Side-chain replacements in a minibinder against a plant SCP domain

The target was an SCP domain-containing protein from Pentapetalae, possibly represented here by a single domain. Its site spanned the N-terminal segment, helical surfaces, strands and neighboring loops. Nothing was assayed: all structures and effects on binding were computed.

Target sequence: MVWDANVAAYAQNYANERRGDCNLVHSSGGPYGENLAKGSGDFTGTAAVNSWVGEKASYDHNSNTCAQGAVCGHYTQVVWRNSVKLGCARVQCTNNGWWFVICSYSPRGNYVGQSPY

Starting binder, a helical protein of 91 residues: SKKRRIYERERKEANRLFKKYWPKIENEEAQAAAGAILLYAYAEFMDDPEIAEEYYEIMKAEAKKHPNSKAFREMMEIAEEAMEEARAANQ

Backbone model:
Amino acid sequence: MVWDANVAAYAQNYANERRGDCNLVHSSGGPYGENLAKGSGDFTGTAAVNSWVGEKASYDHNSNTCAQGAVCGHYTQVVWRNSVKLGCARVQCTNNGWWFVICSYSPRGNYVGQSPY
Amino acid sequence: SKKRRIYERERKEANRLFKKYWPKIENEEAQAAAGAILLYAYAEFMDDPEIAEEYYEIMKAEAKKHPNSKAFREMMEIAEEAMEEARAANQ
Repeated sequence: MVWDANVAAYAQNYANERRGDCNLVHSSGGPYGENLAKGSGDFTGTAAVNSWVGEKASYDHNSNTCAQGAVCGHYTQVVWRNSVKLGCARVQCTNNGWWFVICSYSPRGNYVGQSPY
Repeated sequence: SKKRRIYERERKEANRLFKKYWPKIENEEAQAAAGAILLYAYAEFMDDPEIAEEYYEIMKAEAKKHPNSKAFREMMEIAEEAMEEARAANQ
């Protein structure tokens, strides 16, 4: 996986689109996988990454399952072997002053029934 | 554990592109987030522990240029934890 300027430009443009409402809504019909996060205060891009990879604690690779009631989709996208391009953006939202963080992945991961590795 | 096949040529190209582009990302927050993701993914798979160690050292050198950055400090915390786990599992 490597940084890609086109994926990053997409992520930046989408983050700018969300500044007005700060809603964790995935881009419609986009070609990329997406991890989203938001937070108040000094919520950093790396704080978002820490939250996403922290889902590993709920993930069982042998069965490719997530613990009941948990979410693992951010972690599985981070480690999705076939996703080879990455781009990220962070913007401050105009509606509430929170920070919105997006990382976009190409090709997208998290296909139903497939293991990330 | 069972590992996916390693594409050595693609791995070497990915390493070359990381060294070329990651240090030049102008947005500090994006650079730190990307660094954490990239290292975590390589360390998690242990498909290429030599590349993971190299990324770690490059990221560490870049973080020294930003001693007051919360983003880079947190990037290094993620990286150090991922490398510790990977090294223990690989021994």

The binder's second helix lay across the site, reaching from target T44 and R90, past W3, V49 and L86, to Y75, V79 and R81. Its fourth helix ran alongside, meeting target D42, T46 and K56. Each design was compared with the current lead, initially the starting binder.

The binder bearing A34L was predicted to underperform the current lead by a wide margin. Binder A34, in the second helix, had rested against target W3, and the variant could not be placed reliably on the target. A methyl group probably fitted beside the indole ring where leucine was too bulky.

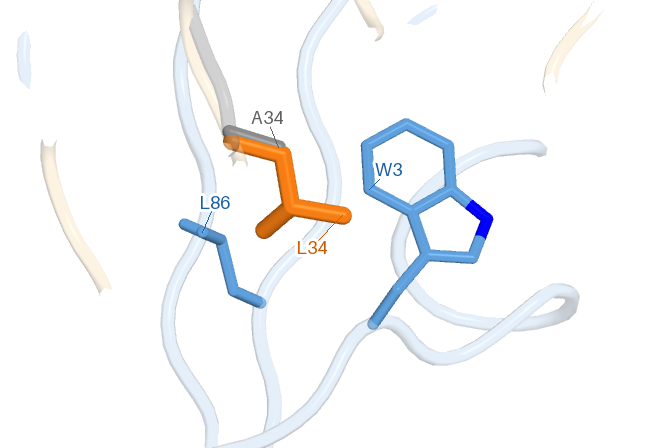
A34L overlaid on the earlier pose near target W3 and L86, with the old side chain gray, the new one orange and target residues blue. Here and below, any dashes link polar atoms that lie close in one sampled model; the text goes by what most predictions agree on, which may be fewer bonds.

Model output for L17Q/E29I indicated severely impaired binding. Binder L17, in the first helix, had contacted target V2. E29, in the second, had lain against target T44 and R90, hydrogen-bonding to the G45 backbone and forming a salt bridge with R90. No dependable pose emerged. Glutamine made a nonpolar contact polar and isoleucine removed hydrogen-bonding capacity, so either could have been responsible.

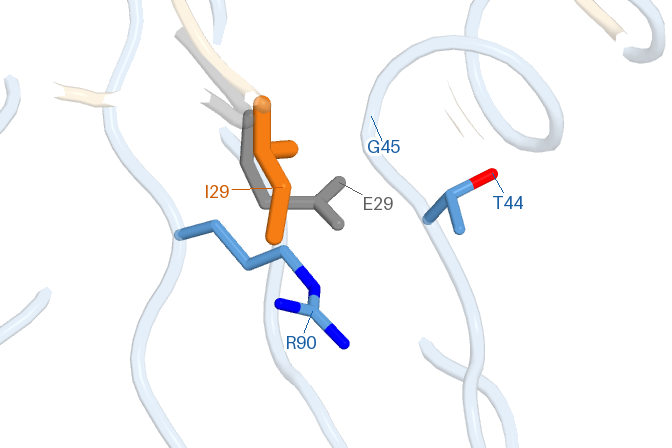
E29I with target T44, G45 and R90.

For the E44K/D47L variant, the predicted strength of binding shrank sharply. Binder E44, in the second helix, had touched target V79, paired with K56 and hydrogen-bonded to Y75, whereas loop residue D47 had no stable partner. The variant's placement was uncertain. Repulsion between the new lysine and target K56 was a plausible cause, though untested alone.

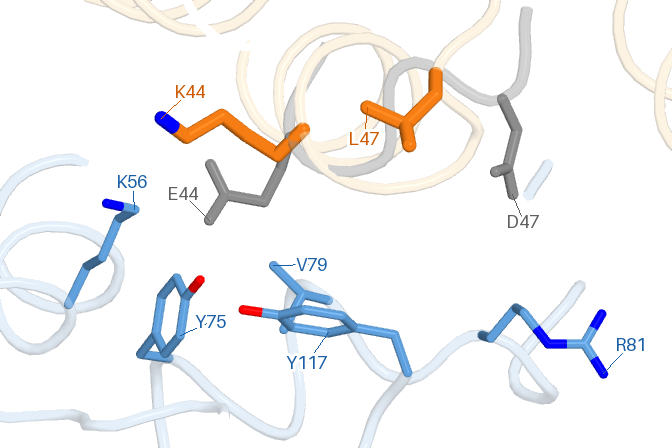
E44K/D47L with target K56, Y75, V79, R81 and Y117.

With I6L/D47Y applied, binding was presumably maintained, and the lead stayed. Binder I6, in the first helix, had only grazed target R81, and neither new side chain held a contact. This tolerance at position 47 pointed further toward E44K as the earlier problem.

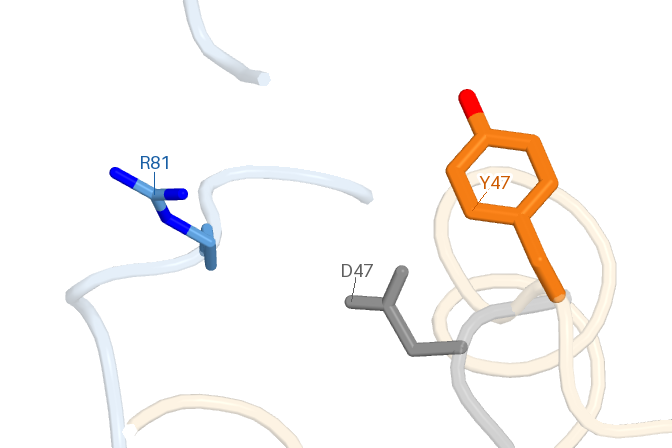
D47Y with target R81.

The binder bearing A36R/K70N fell far behind the current lead in the prediction and had no trustworthy pose. Binder A36, in the second helix, had sat against target V49. K70, in the fourth, had touched target T44 and held D42 through a salt bridge and a backbone hydrogen bond. Arginine may have crowded the valine, or asparagine may have been too short to reach D42.

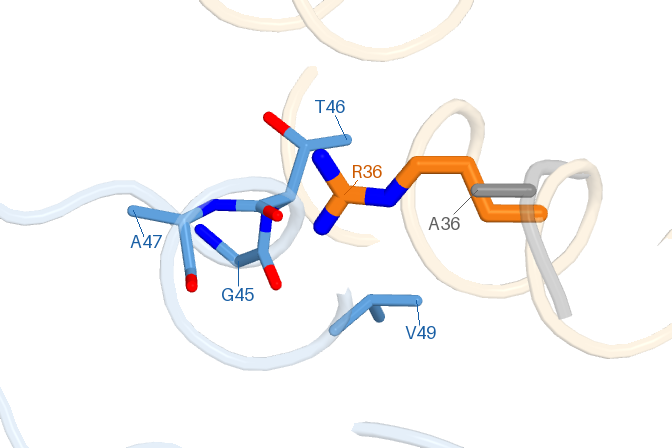
A36R overlaid on the earlier pose near target G45, T46, A47 and V49.

Model output for E29V/L38R showed greatly impaired binding, again without a reliable complex. Valine could not reproduce the polar contacts of binder E29. Arginine put a charge where L38, in the second helix, had nestled among target M1, V2 and L86. Both were plausible liabilities.

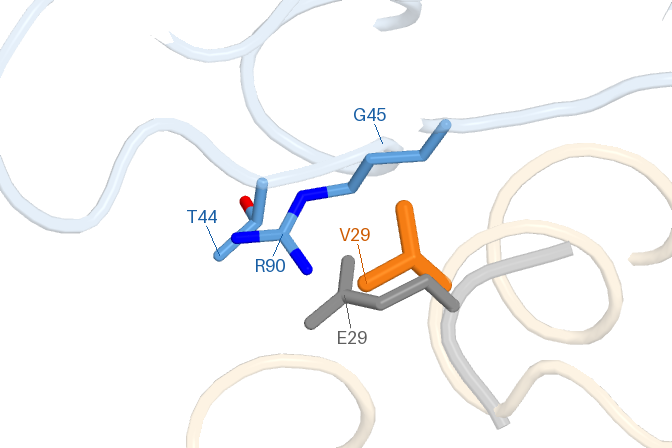
E29V with target T44, G45 and R90.

For the A41R variant, the predicted strength of binding grew substantially, and it became the current lead. Binder A41, in the second helix, had scarcely reached target V78. Arginine lay against target M1 and R81 and hydrogen-bonded to the backbone of V78, W80, R81 and S83. Its length and guanidinium donors apparently suited a cluster of backbone carbonyls beyond the reach of alanine.

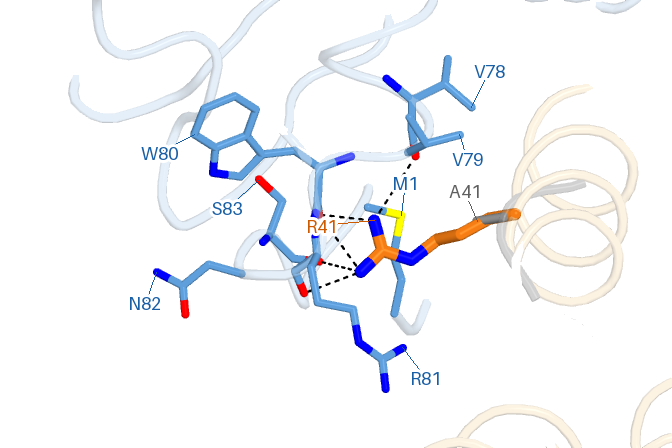
A41R with target M1, V78, V79, W80, R81, N82 and S83.

With Y40F/F45L applied, binding was presumably enhanced, and both replacements in the second helix were carried forward. Binder F40 retained the tyrosine's contacts with target V53, Y75 and V79 and added K56. L45 kept target V79 and Y117 but lost R81. The tyrosine hydroxyl had formed no hydrogen bond to the target, so removing it may have suited this largely nonpolar patch, although neither replacement was isolated.

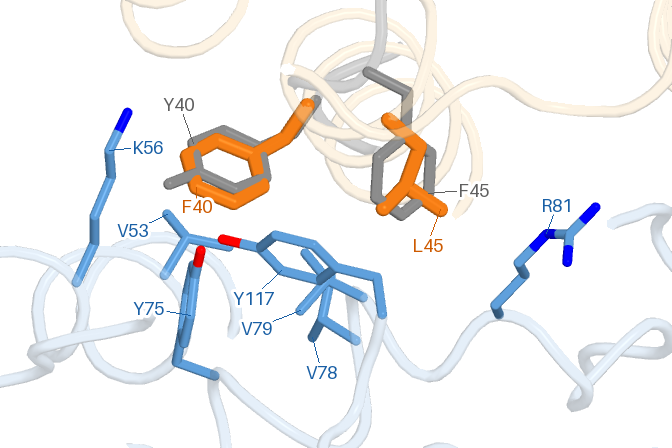
Y40F/F45L with target V53, K56, Y75, V78, V79, R81 and Y117.

The binder bearing Y7E/A14E was predicted to perform like the current lead and was not kept. In the binder's first helix, position 7 lost its faint contact with target R81, while E14 turned a marginal contact with target M1 into a backbone hydrogen bond. That bond brought no evident net benefit.

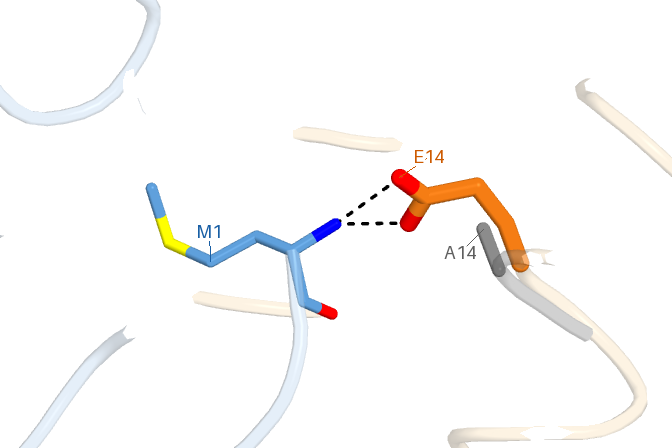
A14E with target M1.

Model output for Y7E/E29Q suggested essentially unaltered binding, leaving the lead in place. Binder E7 merely brushed target R81, and F40 picked up target V78. Q29 lost the salt bridge but still lay against target T44 and R90 and hydrogen-bonded to the G45 backbone. Shape and hydrogen bonding therefore seemed more important here than charge.

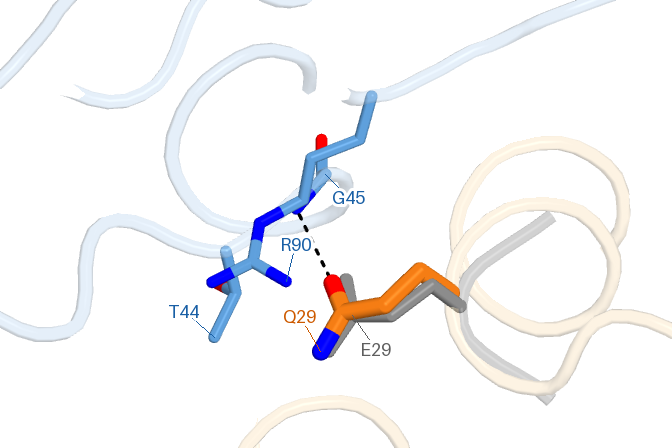
E29Q with target T44, G45 and R90.

For the L38I/R41V variant, the predicted strength of binding shrank. Binder I38 kept target L86 but lost M1. V41 touched target M1 and V78 but could form none of the arginine's hydrogen bonds. The lead's salt bridge from binder E10 to target R81 also disappeared, as did contacts from binder Y21 to target V2 and binder F40 to target K56. Given the effect of A41R alone, losing arginine probably contributed.

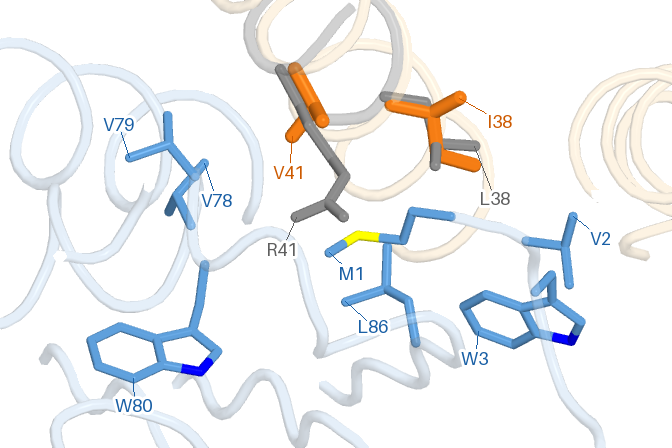
L38I/R41V with target M1, V2, W3, V78, V79, W80 and L86.

With Y7E/A86V applied, binding was presumably enhanced, and this design became the current lead. Neither binder E7 nor V86, in the fourth helix, contacted the target consistently, although binder L45 now reached target R81. Y7E had appeared in two neutral designs, hinting at A86V or the combination, but direct contacts did not explain the gain.

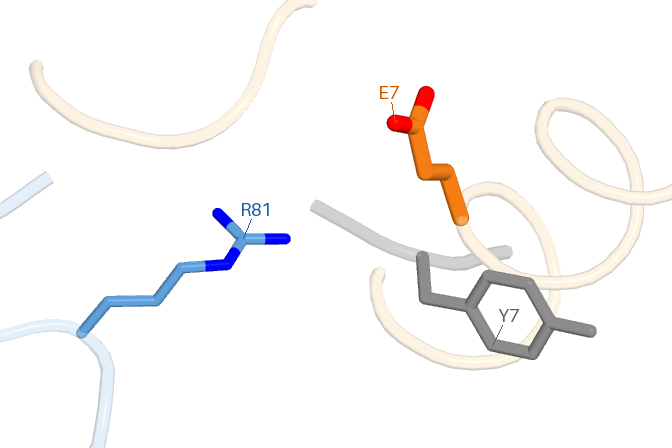
Y7E with target R81.

The binder bearing K70R was predicted to match the current lead and was not adopted. Arginine kept the contact with target T44 but lost the hydrogen bond to the D42 backbone, and binder A71 lost its contact with T44. That hydrogen bond seemed dispensable, at least with a long, basic side chain still present.

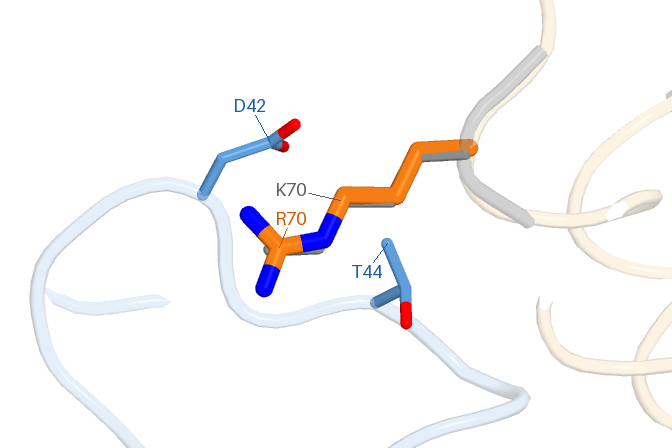
K70R with target D42 and T44.

Model output for L17Y/I25M showed about the same binding, so the lead stood. Binder Y17 retained target V2 and added W3, which M25, in a loop, also contacted as isoleucine had. Binder E10 traded its salt bridge to target R81 for contact with V84, while binder Y21 and A36 lost target V2 and V49, respectively. The gains and losses may have canceled.

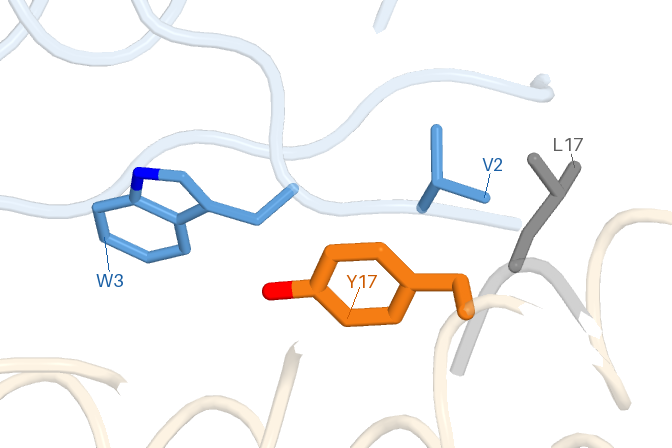
L17Y with target V2 and W3.

For the E29L/L38W variant, the predicted strength of binding dropped steeply. Binder L29 kept only target R90, without the salt bridge or the G45 hydrogen bond. W38 contacted target M1, V2 and W3 and hydrogen-bonded to the M1 backbone, but left L86. Binder A36 and I37 lost target V49 and C103, respectively, and the salt bridge from binder E10 broke. The bulky indole, the missing polar anchor or both may have unseated the second helix.

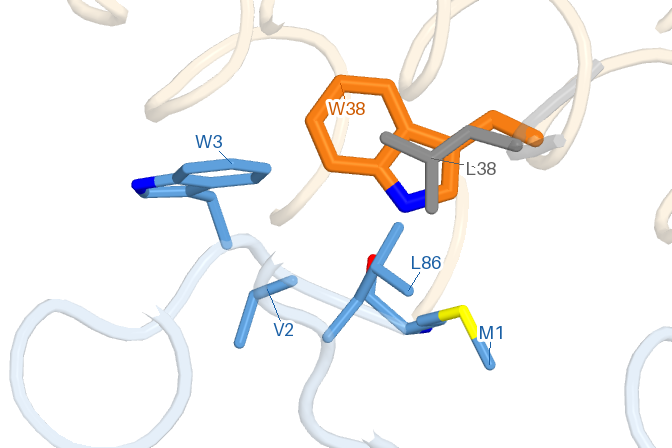
L38W with target M1, V2, W3 and L86.

With E29T/E74W applied, binding was presumably much reduced. Binder T29, though polar, appeared too short and hardly reached target R90. In the fourth helix, W74 exchanged the glutamate's hydrogen bonds to target T44 and T46 for nonpolar contact with T46, A47 and N50. Binder L45 also lost target R81. Both replacements removed hydrogen bonds around the same target loop, and their effects could not be separated.

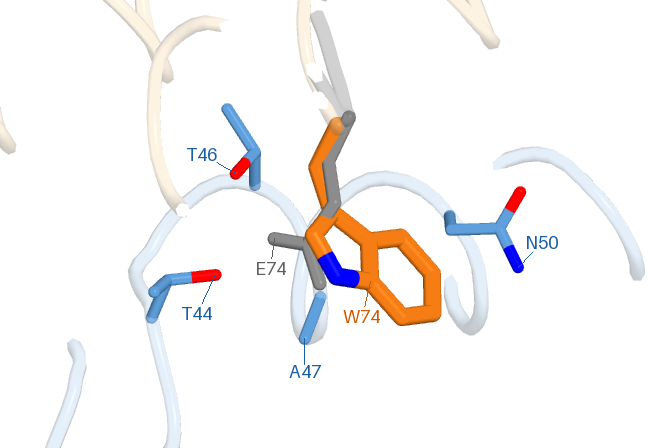
E74W with target T44, T46, A47 and N50.

The best design overall carried Y7E/Y40F/A41R/F45L/A86V. It was predicted to bind far better than the starting binder, with a confidently modelled interface.

Final sequence: SKKRRIEERERKEANRLFKKYWPKIENEEAQAAAGAILLFRYAELMDDPEIAEEYYEIMKAEAKKHPNSKAFREMMEIAEEAMEEVRAANQ

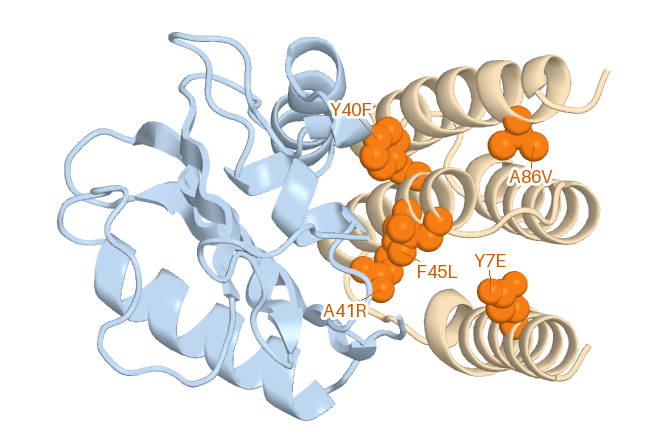
The final complex, with the target pale blue, the binder pale orange and side chains that differ from the start as orange spheres.

The predictions favored a binder whose second helix carried most of the interface. The clearest gain came from arginine at binder position 41, hydrogen-bonding to the target backbone between V78 and S83. Around it, the favored pattern was alanine at 34 against target W3, alanine at 36 against V49, and aliphatic I37 and L38 against L86. Phenylalanine at 40 and leucine at 45, supported as a pair, covered the patch around target V79.

Polar contacts flanked this core. The predictions favored glutamate or glutamine at binder position 29 to reach the target G45 backbone, glutamate at 44 facing target K56 and Y75, and glutamate at 74 for target T44 and T46. Lysine and arginine served equally at 70. Bulk at 34 was disfavored on its own. On the weaker evidence of paired replacements, the features to avoid were short or nonpolar side chains at 29, arginine at 36, charge or bulk at 38, valine at 41, positive charge at 44 and tryptophan at 74.